Student: How can a binder cover greasy helical surface while satisfying the charged and polar groups scattered around it? That is the problem at this site on conjugal transfer protein TraI from Alphaproteobacteria.

The target, possibly one domain of the protein, is: MRKMALFLSSAIVVTAAGGPTRAASVSTGKVVIEEGQHVRLPTSSPFPPSARSGTLVPVPQPPQPGADQVDGADPTLANPINKPVTGASTLDEVVGGEAPPSLEALENTRPNDEPDDDLKPGRSTQLREAAYIYGAQGGLAARAFAINEMLRRHEETLDATYDFRSIVLPIGSGQTLMQPPIVTEAQMAFALNDTGQVAHETECVFEITREAQLTSAPPDWRTYLVRTWGKPHHPVAAALPRTKAEVSHWNQWVAEGWADGEKQATEIFLSDLSRLQRDITGMARYRVLLNAGRVEEPRVVFEHQDAVGGGDTLHLNDRTIRIASQPGLQGHVRRGSDYGYPEHCR

The starting minibinder is: DDDDDKDDEDEKEKGEDDEERILLKFVKKMRKVFKLLKKVNDGDDDKDDKGEKHDKALKMLNDMEKAMEGDDLDFDKFLKVIDKGDDDDDDDD

Predicted structure:
């Protein structure tokens, strides 16, 4: 099986082999694997906690414990009902449940029976604030749900398009993969010294914004784009409308909040899509630069340990996999390299 | 692929939300990028042809990154940047 065939078939053409065995086990990327001597692990090498789902784009996060006591904050900025999916959750799990309430359902919300006799001057202000917040949470949830349904309709296309399996680098025959570095292209400005006698001019700067990382699974577009939603927080009975005049205002203010909640859901989606696009294009750029000899290959070391047995267990082929050196960008055209710098940067 | 992008766009425009339209345009551009990456990695071309594909691939990646540049979330601006790259595709689909 050709190493390049797995990369090519999953990146551009929906012709990936129909019988997927563990593709990572049958392909070897451009990773330099060096066998290390038997060495003891450093005492200062604790395994970090697994924080695999770093957010690269500022999106609202779920409230921390005790956030239920936060008053007066902008509830749409606090984002009380949305969080990113983690791991390989399926869209069936996210959209298979109950749909969020409709705008009409929020507009028809009424007290349960017992009026709250709280002495709250500014009844209109209280009603407006509650209606707007309730509407905004409803609009956010409804639009997020609709976006998830749209993503489900395109799930096969998105799998074929954002195929991170063609980008990640397998390490040996095990389950360990390497995510390539993320490389960005930044444009640099023209600069003069104070006297105008020296000009520094740079058209292109490539920058590694995230180093290579070991992982057990490829990234998944679902962890970028799919978000769960929660029900809007039901207002307290004192903040619900009771008279015909209050109902009329309530309906208007809920609808105003709803529109803003929908807009926020759209902005969150675009932010998530931007993050997905940046990450996949940055990793793809690394692969292009690697092919052109402009970036170093990642290097890993396998540190083997002796077999360990005791009682009813035996551990064979225990090993530690370590990134020995992070890839760096090269400032020179390697002699005998097939390619120079890209034409738009020369 | 056949040159069916007009027919597909016409059939889908009636029911598409803005989020769906933007997503599908990125999908189309990403498919072209990965198709070009496949040709770069095949290694069966001569040096000059492979260098040109390498340059084209980097340019397409840069154009897509520019489409996401800044904090501006205006749909019209996104679509304008994405559509700008279509003039460089040549008409030999």
């Amino acid at each position: 099986m050709r190493k390049m065939a797995l990369f090519l078939s999953s990146a551009i053409v929906v012709t990936a082999a129909g019988g997927p065995t563990r593709a990572a086990s049958v392909s070897t990327g451009k990773v330099v694997i060096e066998e290390g001597q038997h060495v003891r692990l450093p005492t200062s090498s604790p395994f970090p906690p697994s924080a695999r789902s770093g957010t690269l784009v500022p999106v609202p996060q779920p409230p921390q414990p005790g956030a239920d006591q936060v008053d007066g904050a902008d509830p749409t900025l606090a984002n009380p009902i949305n969080k990113p999916v983690t791991g390989a959750s399926t869209l069936d799990e996210v959209v298979g449940g109950e749909a969020p309430p409709s705008l009409e359902a929020l507009e028809n919300t009424r007290p349960n029976d017992e009026p709250d006799d709280d002495l709250k001057p500014g009844r209109s202000t209280q009603l407006r604030e509650a209606a707007y917040i309730y509407g905004a949470q409803g609009g956010l949830a409804a639009r997020a749900f609709a976006i998830n349904e749209m993503l489900r309709r395109h799930e096969e296309t998105l799998d074929a398009t954002y195929d991170f399996r063609s980008i990640v680098l397998p390490i040996g025959s095990g389950q360990t993969l390497m995510q390539p570095p993320i490389v960005t292209e930044a444009q640099m400005a023209f600069a003069l010294n104070d006297t105008g006698q020296v000009a520094h001019e740079t058209e292109c700067v490539f920058e590694i914004t995230r180093e290579a990382q070991l992982t057990s699974a490829p990234p998944d577009w679902r962890t970028y784009l799919v978000r769960t939603w929660g029900k809007p927080h039901h207002p307290v009975a004192a903040a619900l409308p009771r008279t015909k005049a209050e109902v009329s205002h309530w309906n208007q203010w809920v609808a105003e909040g709803w529109a803003d909640g929908e807009k926020q859901a759209t902005e969150i989606f675009l932010s998530d899509l931007s993050r997905l696009q940046r990450d996949i294009t940055g990793m793809a750029r690394y692969r292009v630069l690697l092919n052109a000899g402009r970036v170093e290959e990642p290097r890993v070391v396998f540190e083997h340990q002796d077999a360990v047995g005791g009682g009813d267990t035996l551990h064979l082929n225990d090993r530690t996999i370590r990134i020995a050196s992070q890839p760096g960008l090269q400032g020179h055209v390697r002699r005998g390299s097939d390619y120079g710098y890209p034409e738009h940067c020369r | 692929d056949d040159d069916d992008d007009k027919d597909d766009e016409d059939e889908k425009e009636k029911g598409e939300d803005d989020e769906e339209r933007i997503l599908l345009k990125f999908v189309k551009k990403m498919r072209k990028v990965f198709k070009l990456l496949k040709k770069v990695n095949d290694g069966d071309d001569d040096k000059d042809d492979k260098g040109e594909k390498h340059d084209k691939a980097l340019k397409m990646l840069n154009d897509m990154e520019k489409a996401m540049e800044g904090d501006d979330l205006d749909f019209d601006k996104f679509l304008k940047v994405i559509d700008k790259g279509d003039d460089d595709d040549d008409d030999d689909d």

Tutor: The binder has 93 residues, so any higher number belongs to the target. Its first helix runs from Arg143 toward Val288, its second lies along Thr281 and Arg285, and its third rests on Leu270. All structures and outcomes here come from computational prediction, with no experiment behind them.

Student: With that as the baseline, what does p.Glu20Leu + p.Met30Leu + p.Met64Tyr do?

Tutor: It is predicted to be severely damaging. In the baseline, Glu20 forms a salt bridge with Arg153 and a hydrogen bond with His154, Met30 nestles against Thr161, Tyr162 and Ile280, and Met64 meets Thr281. The mutant cannot be placed reliably on the target, so no new contacts reveal which substitution is responsible.

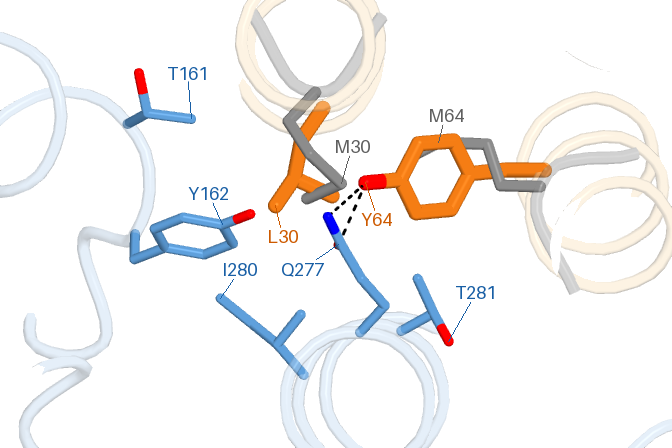
Binder substitutions p.Met30Leu + p.Met64Tyr near target Thr161, Tyr162, Ile280 and Thr281, with old side chains gray, new ones orange and target residues blue. Here and below, any dashes link polar atoms that lie close in one sampled model; the text follows the consensus of the predictions, so the two can differ.

Student: What about p.Leu61Asn, in the second helix?

Tutor: This is predicted to be tolerated. Leu61 touches Thr281, Ala284 and Arg285, while asparagine keeps only Arg285. The binder shifts, and new contacts, including a hydrogen bond from Arg31 to Thr161, may compensate. Only improvements are carried forward, so the baseline stands.

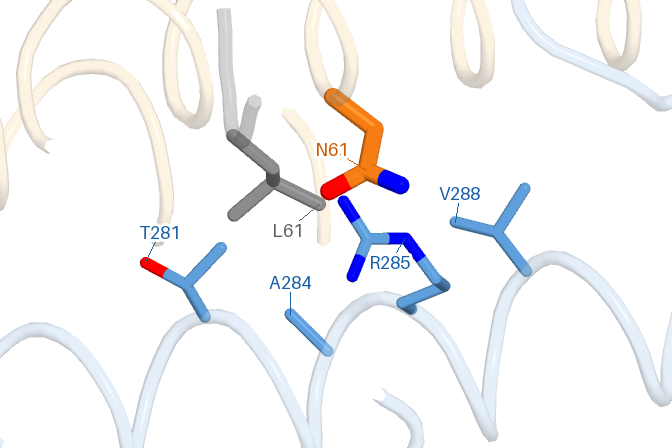
Binder p.Leu61Asn with target Thr281, Ala284, Arg285 and Val288.

Student: And p.Lys38Gly, in the first helix?

Tutor: Binding is expected to stay about the same. Neither residue makes a lasting contact with the target.

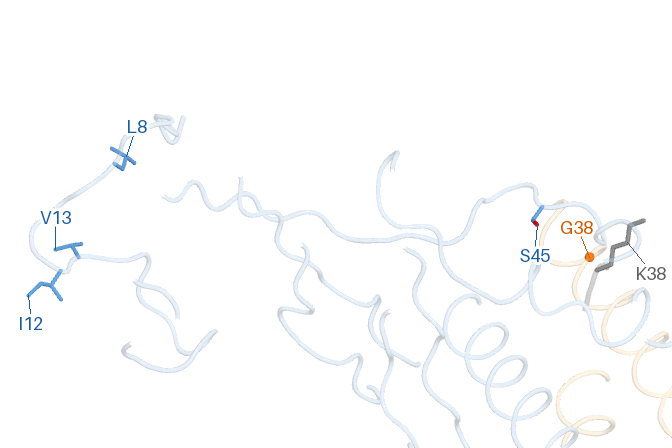
Binder p.Lys38Gly with target Leu8, Ile12, Val13 and Ser45.

Student: How does p.Glu19Ile + p.Leu23Trp + p.Lys38Leu fare?

Tutor: That mutant is expected to be a weaker binder. Glu19 pairs with Arg143 and hydrogen-bonds to Thr266, whereas Ile19 finds no stable partner. Trp23 keeps leucine's contacts with Met150 and Leu158 and adds Leu151, His154 and Phe269, while Leu38 reaches Ser166. The binder shifts, losing the salt bridge from Asp17 to Arg143. Tryptophan's bulk may displace the helix, but its effect is not isolated.

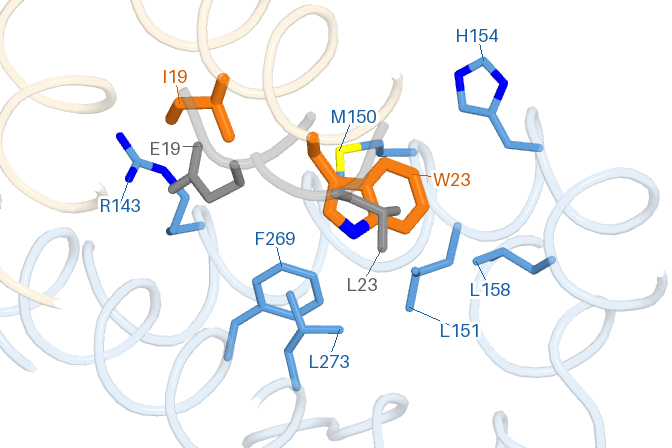
Binder p.Glu19Ile + p.Leu23Trp with target Arg143, Met150, His154 and Phe269.

Student: What happens with p.His54Lys + p.Leu58His + p.Glu65Lys?

Tutor: The combination is predicted to be tolerated, without gain. As the binder repositions, residue 54 trades Val288 for Arg294, residue 58 leaves Val288 and Pro342, and residue 65 switches its salt bridge from Arg285 to Glu185. With both charges nearby, position 65 can apparently find a partner either way.

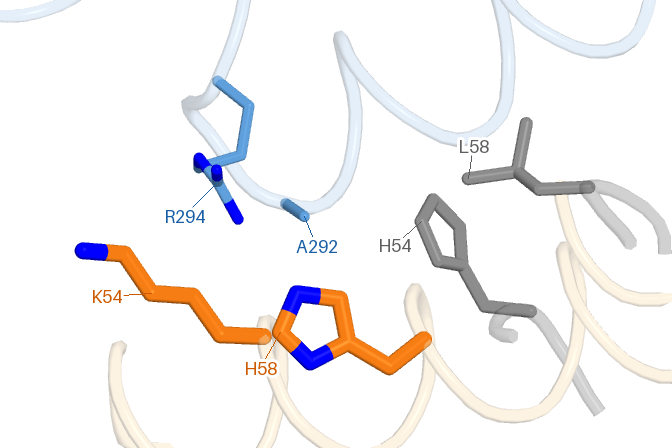
Binder p.His54Lys + p.Leu58His near target Ala292 and Arg294, with the old binder overlaid on the new pose.

Student: And p.Glu65Gln?

Tutor: It is predicted to be advantageous, and the mutant becomes the baseline. Glutamine stays against Thr184, replaces the salt bridge to Arg285 with a hydrogen bond, and adds another to the backbone of Glu185. An amide both donates and accepts hydrogen bonds, which probably suits this spot between opposite charges better than a charged side chain does.

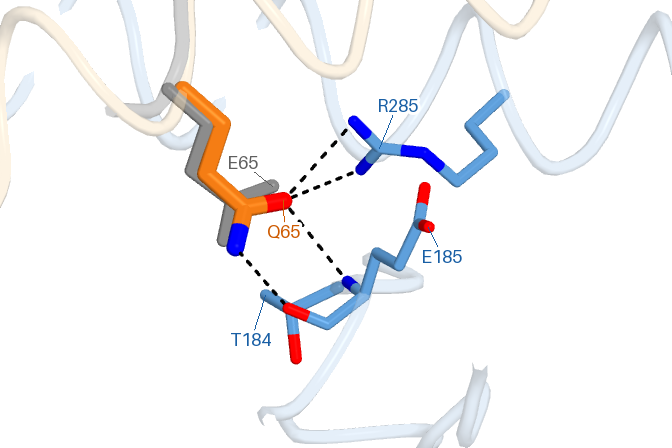
Binder p.Glu65Gln with target Thr184, Glu185 and Arg285.

Student: What comes of p.Glu16Thr + p.Asn41Thr + p.Ala57Met?

Tutor: Little change in binding is predicted. Thr16, in a loop, newly reaches Ala146 and Ile147, Met57 leans more fully on Val288 than alanine does, and residue 41 still only grazes Arg287 and Asn291. Losses elsewhere, including Leu37 against Val288, may cancel the gains.

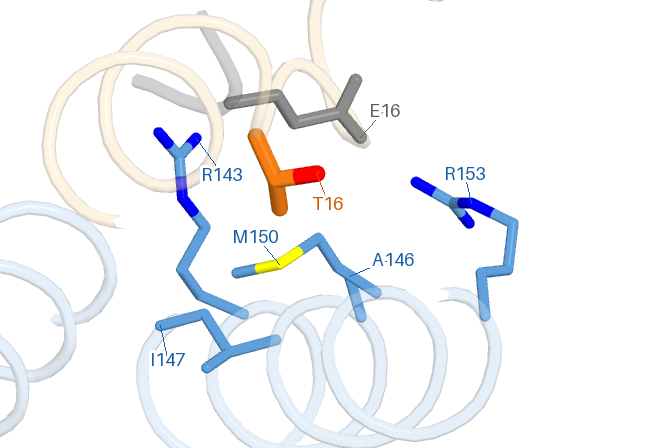
Binder p.Glu16Thr with target Arg143, Ala146 and Ile147.

Student: How about p.Phe34Met + p.Lys50Arg + p.Ala57Met?

Tutor: This mutant is expected to be a stronger binder, so all three substitutions join the baseline. Residue 34 keeps Ile167 and exchanges Ile280 for Asp163, Met57 settles onto Val288, and residue 50 still just brushes Asn291. Flexible methionines may fit this surface well, but no substitution earns the credit alone, and Met57 also appears in the preceding neutral mutant.

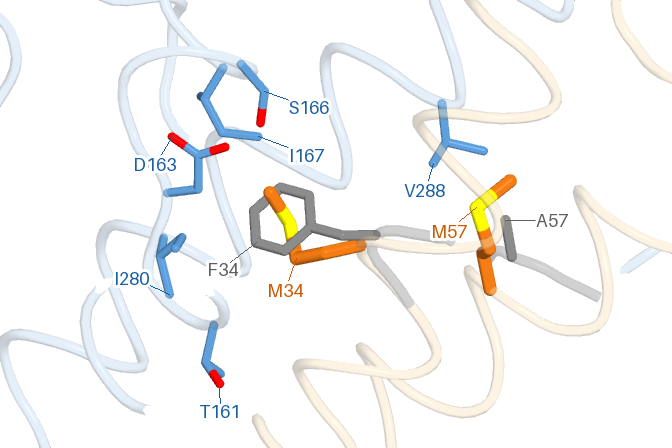
Binder p.Phe34Met + p.Ala57Met with target Asp163, Ile167, Ile280 and Val288.

Student: What does p.Lys59Arg do?

Tutor: It is predicted to be neutral. The charge is preserved, and a glancing contact merely moves from His344 to Glu343.

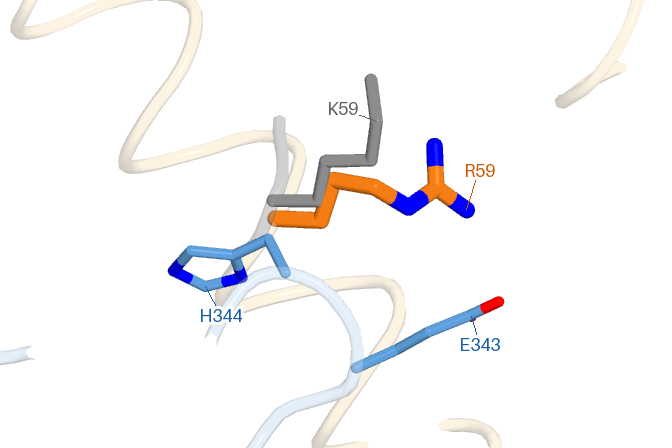
Binder p.Lys59Arg with target Glu343 and His344.

Student: And p.Glu19Ile + p.His54Ile + p.Lys59Arg?

Tutor: Together they are predicted to be tolerated, leaving the baseline unchanged. Ile19 loses the polar links to Arg143 and Thr266, but here lies against Ile147, Met150, Thr266 and Phe269. Ile54 keeps Val288 while giving up Asn291 and Ala292, and Arg59 meets His344. Nonpolar contact may offset the lost polar bonds.

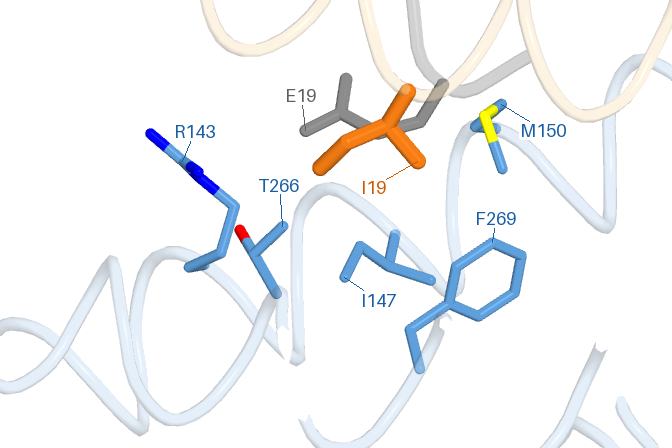
Binder p.Glu19Ile with target Arg143, Ile147, Met150, Thr266 and Phe269.

Student: What is the effect of p.Leu23Tyr?

Tutor: A much weaker binder is expected. Leu23 sits among Met150, Leu158 and Phe269, and tyrosine swaps Leu158 for Leu151. Elsewhere, Glu20 no longer rests against His154, and His54 loses its hydrogen bond to Asn291. This greasy pocket probably accommodates a large ring with a polar group poorly, which also fits the earlier tryptophan mutant.

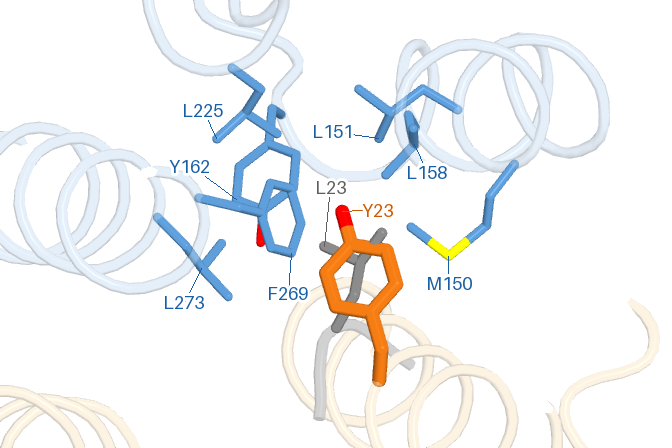
Binder p.Leu23Tyr with target Met150, Leu151, Leu158 and Phe269.

Student: How does p.Lys66Gln compare?

Tutor: Predicted binding hardly moves. Both side chains only skim Gln187, so the charge seems to matter little.

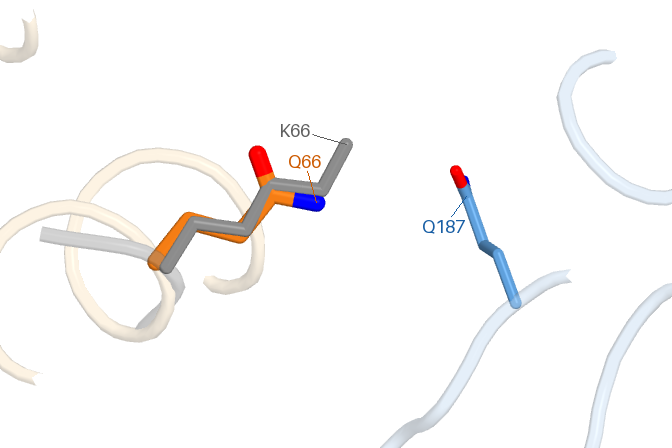
Binder p.Lys66Gln with target Gln187.

Student: What about p.Asn41Glu + p.Gly51Lys + p.Phe78Met?

Tutor: The set is predicted to be advantageous and enters the baseline. Where Asn41 scarcely reaches Arg287, Glu41 forms a salt bridge with it. Lys51 gains a contact with Tyr339 that glycine lacks, although it approaches the similarly charged Arg346. Met78 stays on Leu270, as phenylalanine does. The salt bridge is a plausible cause, but no mutant tests it alone.

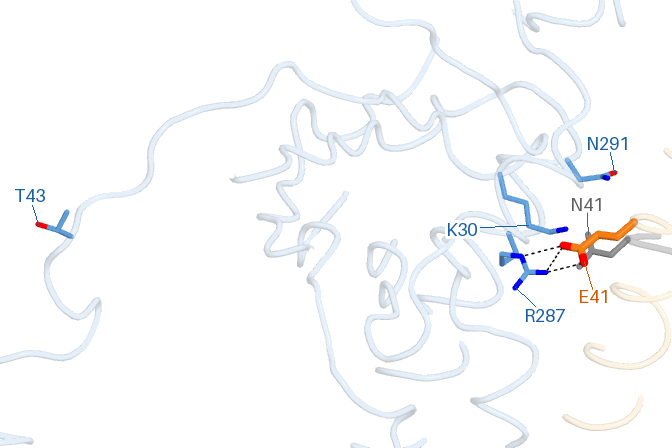
Binder p.Asn41Glu with target Arg287 and Asn291.

Student: And p.His54Ile by itself?

Tutor: It is predicted to be tolerated, with no advantage. Isoleucine retains Ala292 and Tyr339 but loses Val288 and the hydrogen bond to Asn291. New hydrogen bonds, from Arg50 to the Asn291 backbone and from Asp55 to Tyr339, may make up the difference.

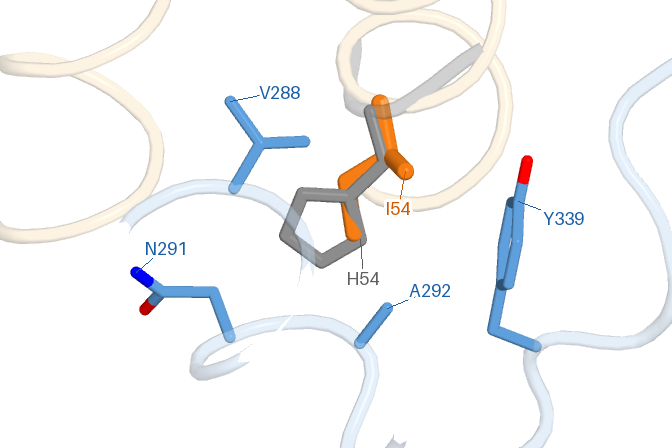
Binder p.His54Ile with target Val288, Asn291, Ala292 and Tyr339.

Student: What follows from p.Met68Phe?

Tutor: This mutant is expected to bind about as well as the baseline. Either side chain covers Leu273, Ser274 and Gln277, suggesting room for a ring but little reward.

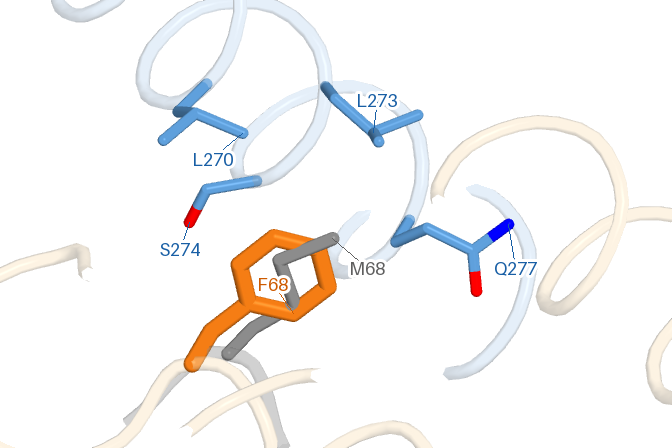
Binder p.Met68Phe with target Leu273, Ser274 and Gln277.

Student: And p.Lys47Ser + p.Leu61His + p.Phe75Ser?

Tutor: These are predicted to be highly damaging. Phe75 covers Thr266 and Leu270, whereas serine hardly reaches Leu270. His61 keeps leucine's neighbors but loses a backbone hydrogen bond with Arg285, and Ser47 drops a faint contact with Asp338. Since position 61 accepts asparagine in an earlier baseline, losing the ring at 75 is a reasonable suspect, though the bulkier histidine could also contribute.

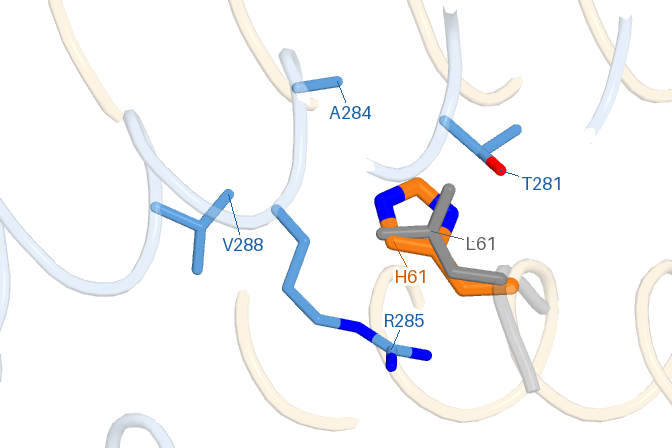
Binder p.Leu61His with target Thr281, Ala284, Arg285 and Val288.

Student: Which design is best overall?

Tutor: The one carrying p.Phe34Met + p.Asn41Glu + p.Lys50Arg + p.Gly51Lys + p.Ala57Met + p.Glu65Gln + p.Phe78Met. It is expected to be a far stronger binder than the start, and its interface is modelled with confidence.

Its sequence is: DDDDDKDDEDEKEKGEDDEERILLKFVKKMRKVMKLLKKVEDGDDDKDDRKEKHDKMLKMLNDMQKAMEGDDLDFDKMLKVIDKGDDDDDDDD

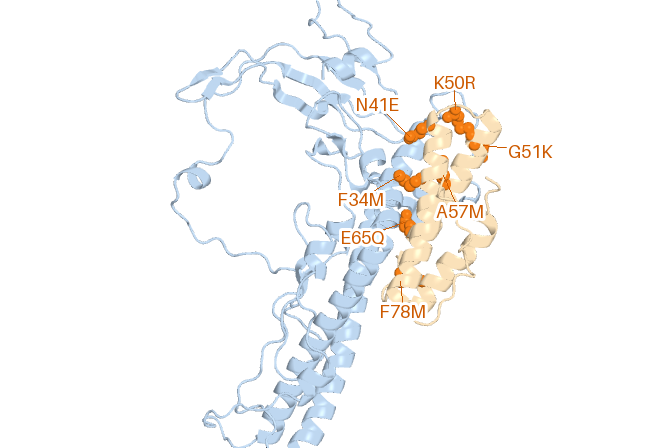
The final complex, with the target pale blue, the binder pale orange and side chains that differ from the start as orange spheres.

Student: So what does this target want from a binder?

Tutor: The predictions favor a nonpolar face bordered by matched polar groups. That face puts Leu23 against Met150 and Leu158, Met34 on Ile167, Leu37, Met57 and Leu58 around Val288, and Phe75 and Met78 on Leu270. Around it, glutamates at 19, 20 and 41 pair with Arg143, Arg153 and Arg287, respectively. The clearest preference is for a neutral amide at 65, between Glu185 and Arg285, since the other gains come only in groups.

Positions 38, 54, 59, 66 and 68 appear more forgiving. The predictions argue against large aromatics at 23 and, less certainly because those substitutions come in combinations, against removing the acid at 20 or shrinking the hydrophobic side chain at 75.